# Mutating a nanobody against a nucleotidyltransferase domain protein

Target, a polymerase beta nucleotidyltransferase domain-containing protein from Bacteroidota: MIHRSLQKYLPQMISLFKKHKVKNAYVFGSAVTGNFNEKSDVDFLVNLNEGLDPVDAGEHLWDLADELEELLNRKIDLLTERSLKNPFFIKELSETKVVIYG

Starting nanobody: EVQLVESGGGLVQPGGSLRLSCAASGFTFSDSAMSWVRQAPGKGLEWIGRIRPRGKTKYNPSLKSLVTISRDNSKNTLYLQMNSLRAEDTATYYCAKIDDGYFITHDGIRGLDYWGQGTTVTVSS

Predicted starting complex, target first:
């Protein structure tokens, strides 16, 4: 379960995910592991719907990251599966990530 | 092979201006987000800002009044314009490519997959 301070933003985050063609979204890192405070970054893993032009997909993801930062008033790390290359990180992520959309 | 070559560094007086260039090759520059990073002598890396393929920028808040990042996709070239330079802006300035899977709204040093060799700027009387 994600931290209580983020739960109240779920409807608005879901609205942003729909706007930006998101298929699934997950939170990981401190927002789900318990060391989360007012200054913590929020880490997202996001997959977009298939069939998007790669440049358009990138622009959606950059816009989504900026809009989440504005919504949450926090620094955002947003990753896609293409950025996941370290097998130890991939395994840790699969064990700790929390579905928030899709 | 991805290559990034910075140029335009040198000695500049306090209050002066300088434009750095970064020539890119070995990838589709127009599809990639790019970043500038600097390292002052004896200090860690400091993110300056990034520019998206279509030209939107975001800057380190402490530096945004000093810098402007631009790109010319027809020339595969990234630029850093610096104004009102101070002694503390003395550093090696690096051009870097952002991995296509990373979308970070702050410290953009994570997710940089290729770096140039850097160009040195010295701000001194």
């Amino acid at each position: 379960m994600i931290h209580r301070s983020l739960q109240k933003y779920l409807p608005q985050m879901i609205s942003l995910f729909k706007k930006h063609k998101v298929k699934n979204a997950y939170v990981f890192g401190s927002a789900v592991t318990g060391n989360f405070n007012e200054k913590s970054d929020v880490d997202f893993l996001v997959n977009l719907n298939e069939g998007l032009d790669p440049v358009d997909a990138g622009e959606h993801l950059w816009d989504l990251a900026d809009e989440l930062e504005e919504l949450l008033n926090r620094k955002i790390d947003l990753l896609t599966e293409r950025s996941l290359k370290n097998p130890f990180f991939i395994k840790e992520l699969s064990e700790t990530k929390v579905v928030i959309y899709g | 092979e991805v290559q990034l070559v910075e140029s335009g560094g040198g000695l500049v007086q306090p209050g002066g201006s300088l434009r750095l260039s970064c020539a890119a090759s070995g990838f589709t520059f127009s599809d990639s987000a790019m970043s500038w990073v600097r390292q002052a002598p004896g200090k860690g890396l400091e993110w300056i800002g990034r520019i998206r393929p279509r030209g939107k920028t975001k800057y380190n808040p402490s530096l945004k009044s000093l810098v402007t990042i631009s790109r010319d996709n027809s020339k595969n070239t990234l630029y850093l314009q610096m104004n009102s330079l101070r002694a503390e802006d003395t550093a090696t300035y690096y051009c870097a490519k952002i991995d296509d899977g990373y979308f970070i709204t702050h410290d953009g040093i994570r997710g940089l997959d290729y770096w140039g060799q850097g160009t040195t700027v010295t701000v001194s009387s």

The site has a helical face, where target Trp62 lies among the acidic Asp56, Glu59, Asp63, Asp66 and Glu69, and a strand, Ile76 to Thr80, that pairs with the binder's CDR3 loop.

All structures and outcomes here are model predictions, not experimental results. Numbering is sequential along each chain, and mutations are always in the binder.

## Arg52Lys

Arg52 in CDR2 forms salt bridges with target Glu59, Asp63 and Asp66 and rests against Trp62. With lysine, computed binding goes down. The Asp66 bridge is lost, probably because one amine cannot span as many acids as arginine's broad guanidinium group.

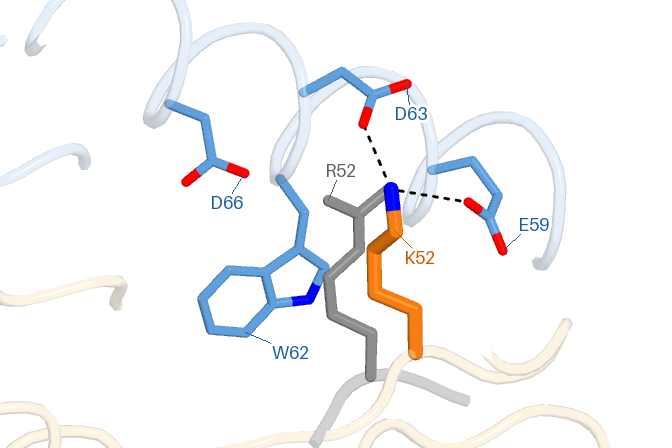
Arg52Lys (old side chain gray, new orange) beside target Glu59, Trp62, Asp63 and Asp66 (blue). The close-ups each come from a single predicted structure, whose polar contacts are dashed; the discussion ignores those that don't recur across predictions.

## Asp99Gln

Asp99 in CDR3 pairs with target Lys85. The candidate scores level with the start, which is retained. Glutamine only grazes target Ser83, so the salt bridge seems dispensable.

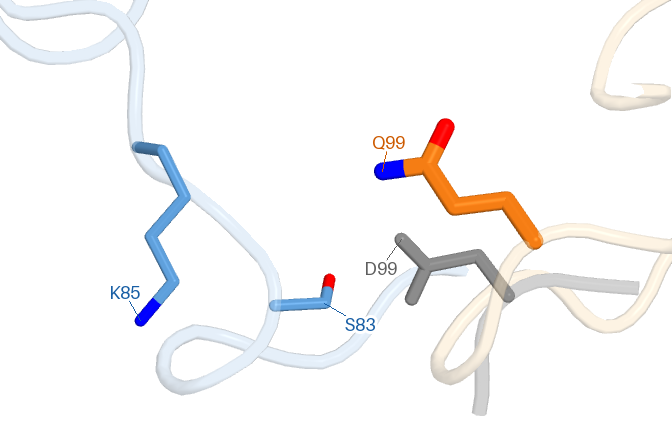
Asp99Gln with target Ser83 and Lys85.

## Arg54Lys

Arg54 in CDR2 lies against target Val55 and Glu59 and bridges to Asp56. Computed binding holds steady. Lysine reproduces these contacts, but offers no gain and is not kept.

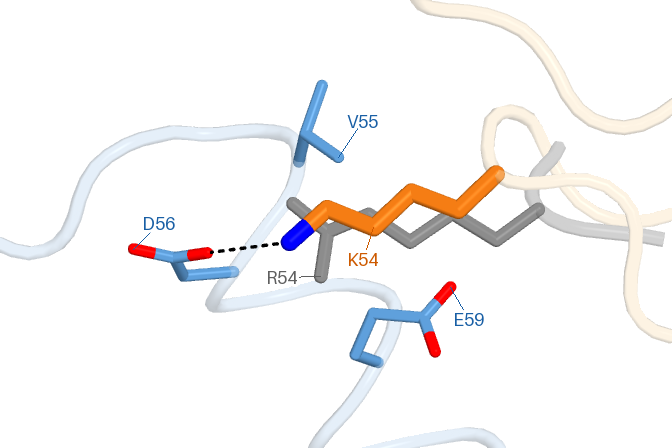
Arg54Lys with target Val55, Asp56 and Glu59.

## Arg50Gln and Phe103Ile

Arg50 in CDR2 touches target Trp62 and bridges to Asp66. Phe103 in CDR3 nestles among target Gly58, Leu61, Trp62 and Leu78, with a backbone hydrogen bond to Leu78. The pair scores about the same as the start.

Glutamine keeps only the Trp62 contact, and isoleucine moves to target Leu79 and Ser83. The contacts do not explain why these losses are tolerated.

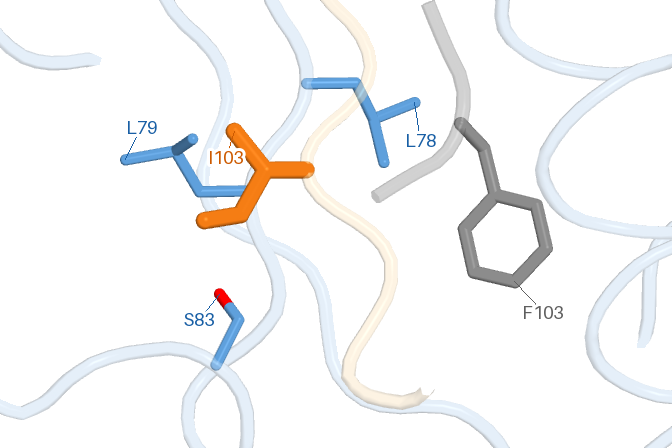
Phe103Ile near target Leu78, Leu79 and Ser83, with the old binder overlaid on the new pose.

## Tyr102Gln and Thr105Tyr

In CDR3, Tyr102 touches target Leu79, while Thr105 meets target Ala65 and Glu69 and hydrogen-bonds to the Ile76 backbone. Predicted binding is essentially unchanged. Glutamine reaches target Leu61 and the new tyrosine covers Asp77 and Leu79, perhaps offsetting the lost bonds.

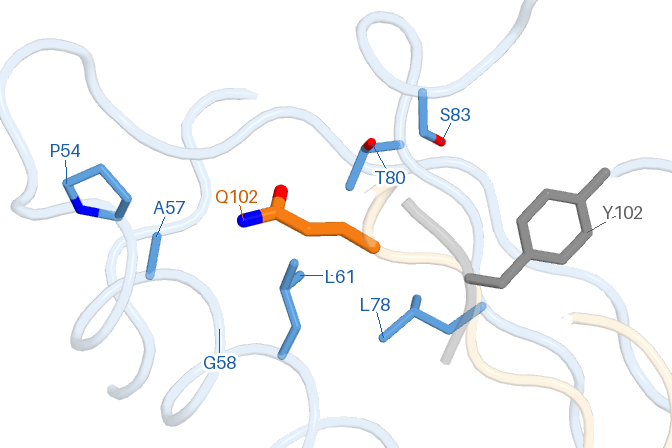
Tyr102Gln with target residues including Gly58, Leu61 and Leu78.

## Lys58Tyr and Asp100Gln

Lys58 in CDR2 bridges to target Glu69, and Asp100 in CDR3 brushes target Arg82. This candidate underperforms the start in silico.

Tyrosine hydrogen-bonds to target Asp66 instead, while glutamine stays peripheral. Binder Lys56 gains a bridge to Asp66, but binder Asp31 and Ile98 lose their packing. The missing Glu69 bridge may matter, though neither mutation is tested alone.

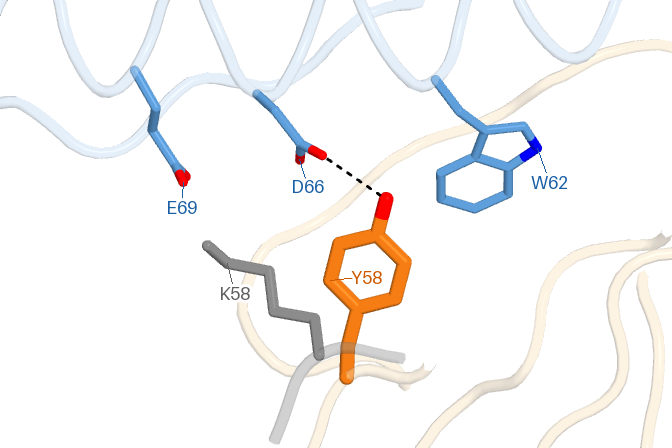
Lys58Tyr with target Trp62, Asp66 and Glu69.

## Arg50Glu

This mutation reverses the charge of Arg50, which contacts target Trp62 and Asp66. The result is comparable to the start, still the best design so far. Glutamate loses the bridge and scarcely reaches Trp62, suggesting that this arginine contributes little.

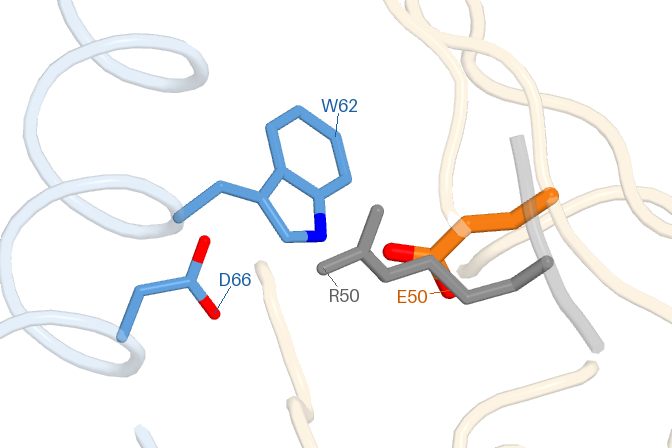
Arg50Glu with target Trp62 and Asp66.

## Pro53Ala

Pro53 in CDR2 makes only glancing contact with target Glu59. Alanine is predicted to boost binding and is carried forward. It merely skims target Val55 and Glu59, so its contacts do not explain the gain. Removing proline's backbone constraint may let the neighboring arginines settle better.

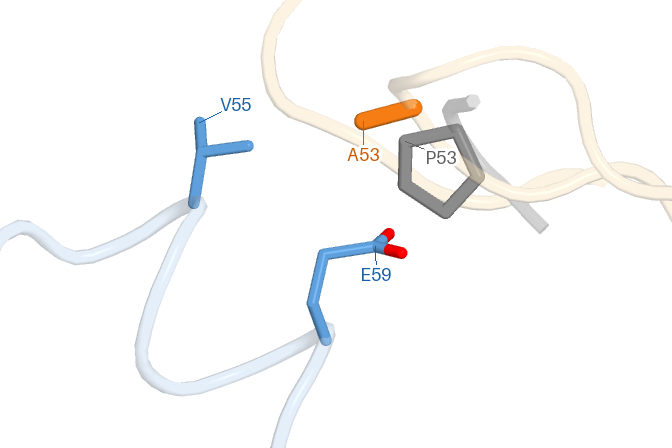
Pro53Ala with target Val55 and Glu59.

## Arg50Ile and Thr105Ile

In the Pro53Ala design, Arg50 still contacts target Trp62 and Asp66, but CDR3 sits differently, with Thr105 against target Asp77. The candidate scores far below that design.

Both isoleucines touch target Trp62, Ile105 also meets target Ala65 and Glu69, and binder Tyr102 leaves the helical face. The Asp66 bridge disappears too, but that loss was tolerated earlier. The branched, nonpolar side chains may fit poorly here.

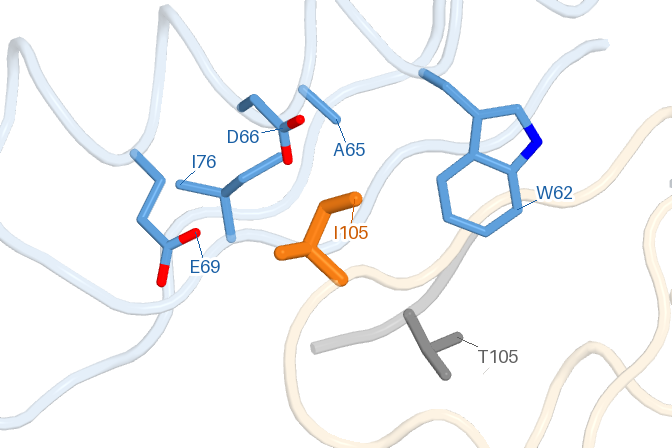
Thr105Ile near target Trp62, Ala65, Glu69 and Ile76, with the old binder overlaid on the new pose.

## Arg54His and Ile98Gln

Arg54 contacts target Val55, Asp56 and Glu59, and Ile98 in CDR3 leans on target Trp62. Computed binding is similar to that of the best design so far. Histidine retains only Glu59 and glutamine still meets Trp62, so the Asp56 bridge appears optional.

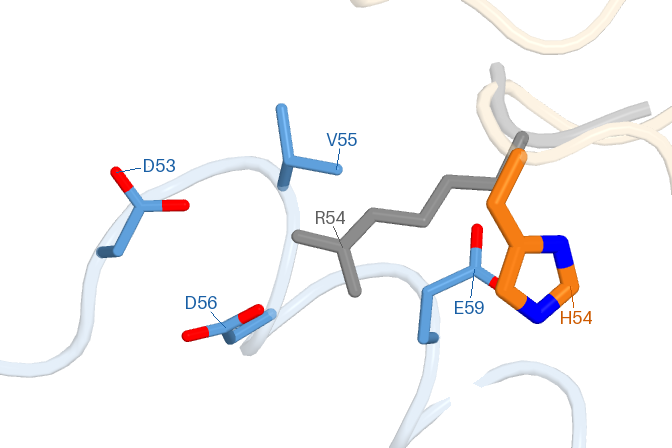
Arg54His with target Asp53, Val55, Asp56 and Glu59.

## Asp31Tyr and Gly111Ala

Asp31 in CDR1 touches target Val55, while Gly111 in CDR3 has no stable partner. The pair outperforms the Pro53Ala design in silico, and both mutations are carried forward.

Tyrosine covers target Pro54 and Val55, and binder Gly101 regains its original backbone bonds to target Thr80 and Ser83. An aromatic ring plausibly suits that nonpolar patch better than a carboxylate. Ala111 stays off the target but could shape CDR3, so the credit cannot be divided.

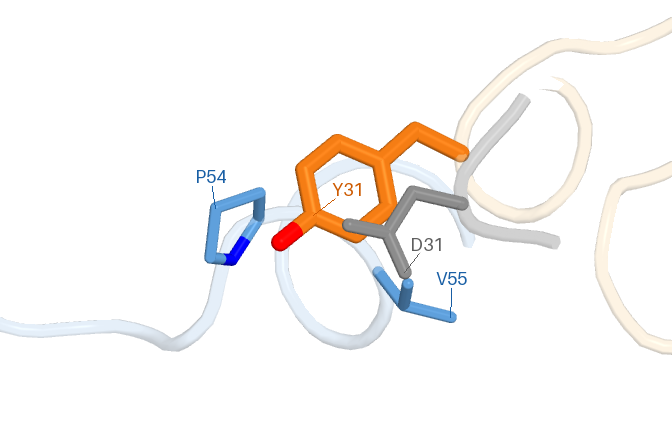
Asp31Tyr with target Pro54 and Val55.

## His106Leu

His106 in CDR3 rests on target Lys75 and hydrogen-bonds to Asp77. Leucine is predicted to diminish binding. It only brushes target Glu69 and Lys75, and new salt bridges elsewhere apparently fail to replace histidine's fit and polar contact.

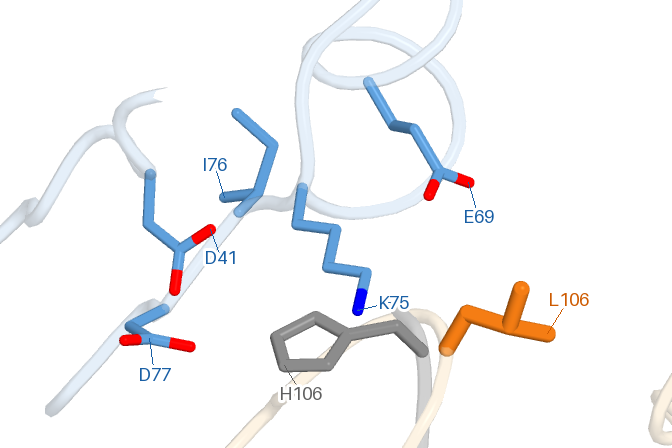
His106Leu with target Asp41, Glu69, Lys75, Ile76 and Asp77.

## Arg54Lys and Phe103Met

Arg54 bridges to target Asp56, and Phe103 fills the pocket between target Trp62 and Leu78. Computed binding goes down sharply.

Lysine preserves arginine's contacts, but methionine moves out to target Leu79 and Ser83, and backbone pairing with Leu78 and Thr80 is lost. Because Arg54Lys alone was neutral in the starting design, methionine is the likelier cause, although isoleucine moved similarly without a penalty.

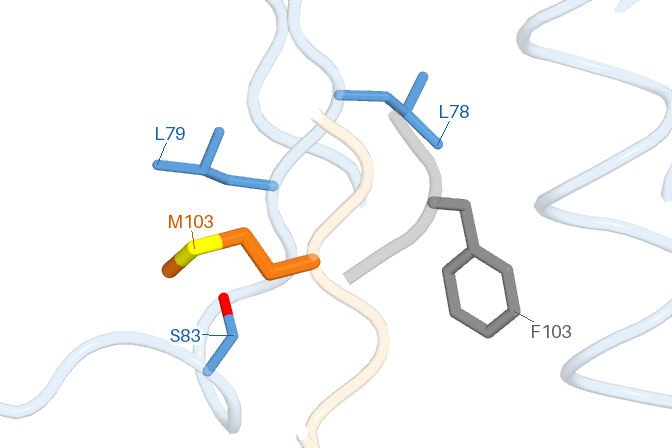
Phe103Met near target Leu78, Leu79 and Ser83, with the old binder overlaid on the new pose.

## Ile109Leu

Ile109 in CDR3 makes no lasting target contact. The candidate scores on a par with the best design so far, consistent with leucine also staying clear of the interface.

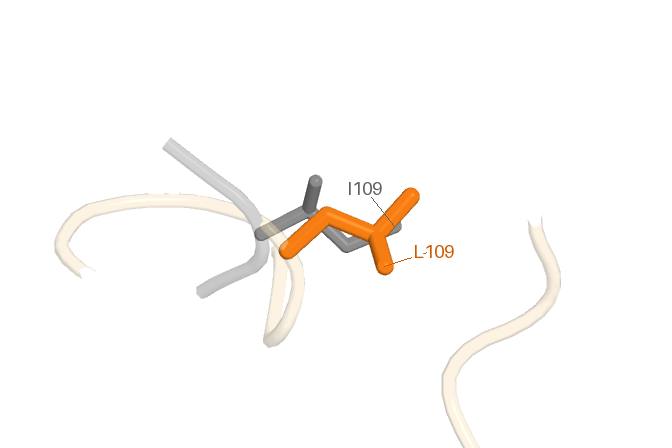
Ile109Leu, with no target residue near enough to draw.

## Arg52Lys and Gly101Arg

Arg52 spans target Glu59, Asp63 and Asp66, while the backbone of Gly101 bonds to target Thr80 and Ser83. This pair underperforms by a wide margin in silico.

Lysine bridges only to Asp63, and the new arginine touches Ser83 without glycine's hydrogen bonds. Arg52Lys was already unfavorable alone, and a bulky residue at 101 may add to the cost by disturbing strand pairing.

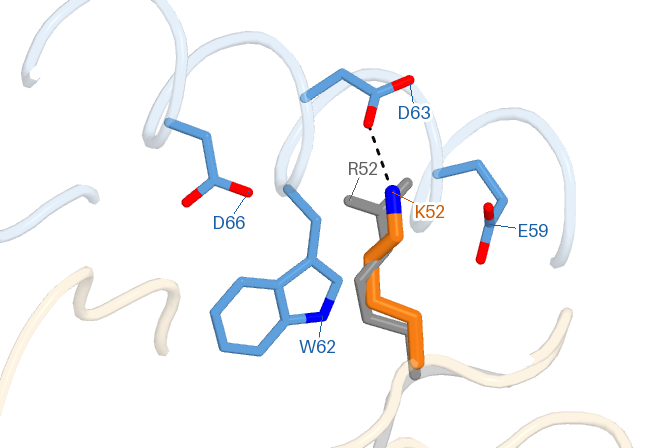
Arg52Lys with target Glu59, Trp62, Asp63 and Asp66.

## Phe103Val and His106Lys

Phe103 occupies the pocket beside target Trp62, and His106 bonds to target Asp77. The candidate scores far below the best design so far.

Valine hardly reaches target Leu78 and loses the backbone bond, while lysine trades Asp77 for a bridge to target Asp41. Loosening both attachments to the strand probably accounts for the drop.

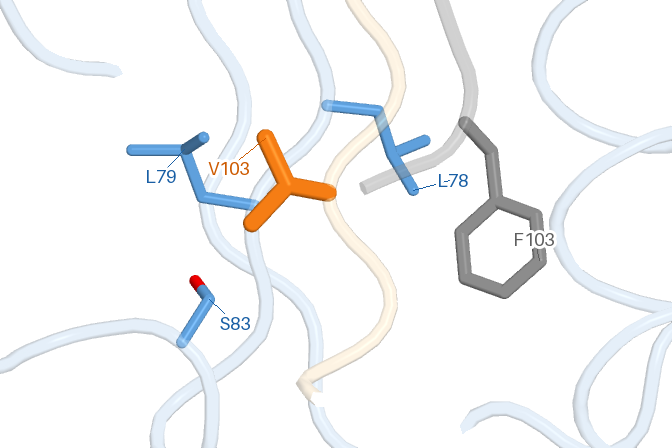
Phe103Val near target Leu78, Leu79 and Ser83, with the old binder overlaid on the new pose.

## Tyr102His and Phe103Val

Tyr102 lies on target Leu79, next to Phe103 in its pocket. Predicted binding stays about the same, and the pair is not kept.

This time valine touches target Leu61 and Trp62 and holds the Leu78 backbone bond, while histidine keeps Leu79 and adds a hydrogen bond to target Asp77. A smaller residue at 103 seems acceptable when its neighbors support the loop.

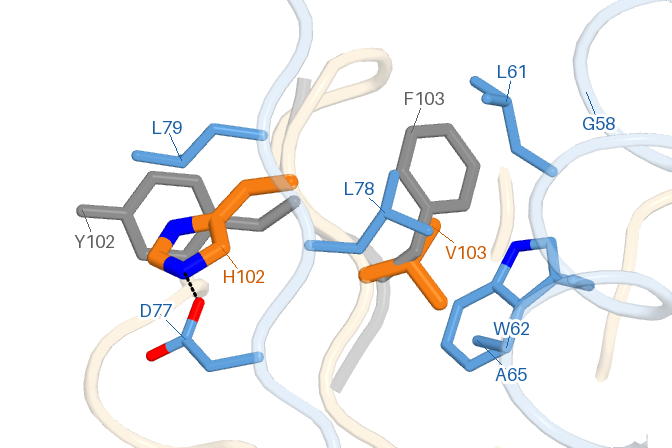
Tyr102His and Phe103Val with target Leu61, Trp62, Asp77, Leu78 and Leu79.

## Ala33Ile and Arg54Leu

Ala33 in CDR1 sits against target Trp62, and Arg54 contacts target Val55, Asp56 and Glu59. Together the mutations are predicted to diminish binding greatly.

Both new residues keep the packing partners, but the pose shifts, and the Asp56 bridge and binder Gly101's hydrogen bonds vanish. Since histidine at 54 also lost that bridge without an overall cost, crowding by Ile33 is a plausible but unproven cause.

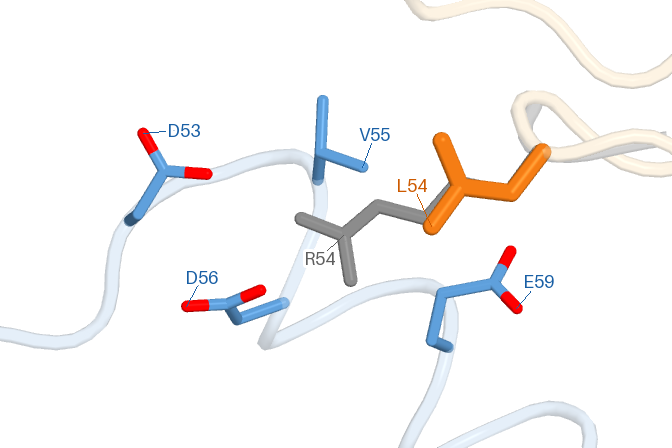
Arg54Leu with target Asp53, Val55, Asp56 and Glu59.

## Arg110Gly

Arg110 in CDR3 forms a salt bridge with target Asp77. Computed binding hardly moves. Glycine makes no stable contact, so this bridge also looks expendable.

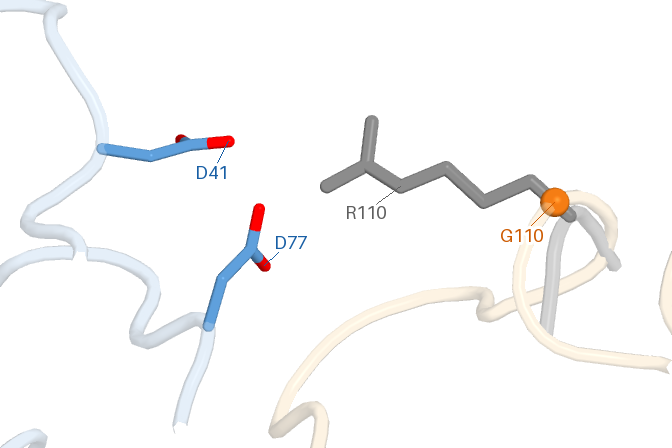
Arg110Gly with target Asp41 and Asp77.

## The final design and what the target wants

The best design overall carries Asp31Tyr, Pro53Ala and Gly111Ala. It scores far above the start, with a confidently predicted interface.

Final nanobody: EVQLVESGGGLVQPGGSLRLSCAASGFTFSYSAMSWVRQAPGKGLEWIGRIRARGKTKYNPSLKSLVTISRDNSKNTLYLQMNSLRAEDTATYYCAKIDDGYFITHDGIRALDYWGQGTTVTVSS

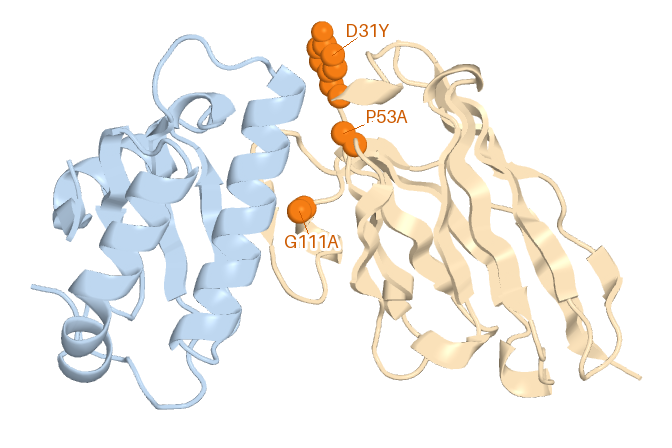
The final complex, with the target pale blue, the binder pale orange and the mutated side chains as orange spheres.

On the helical face, the predictions favor arginine at binder position 52 to span the acids around target Trp62, with alanine rather than proline at 53. They also favor binder Tyr31 over target Pro54 and Val55, tested only together with Ala111. A small residue at 33 and lysine at 58 look worth keeping, though that evidence comes from paired mutations.

Along the target strand, they favor backbone pairing through binder Gly101, Phe103 and Thr105, with His106 bonding to target Asp77. Phenylalanine is the safest choice at 103, where replacements fare differently depending on the accompanying mutation.

The salt bridges from binder positions 50, 54, 99 and 110 each appear dispensable. The predictions argue against lysine at 52, leucine at 106, and isoleucines at both 50 and 105, and they suggest caution with added bulk at 33 or 101.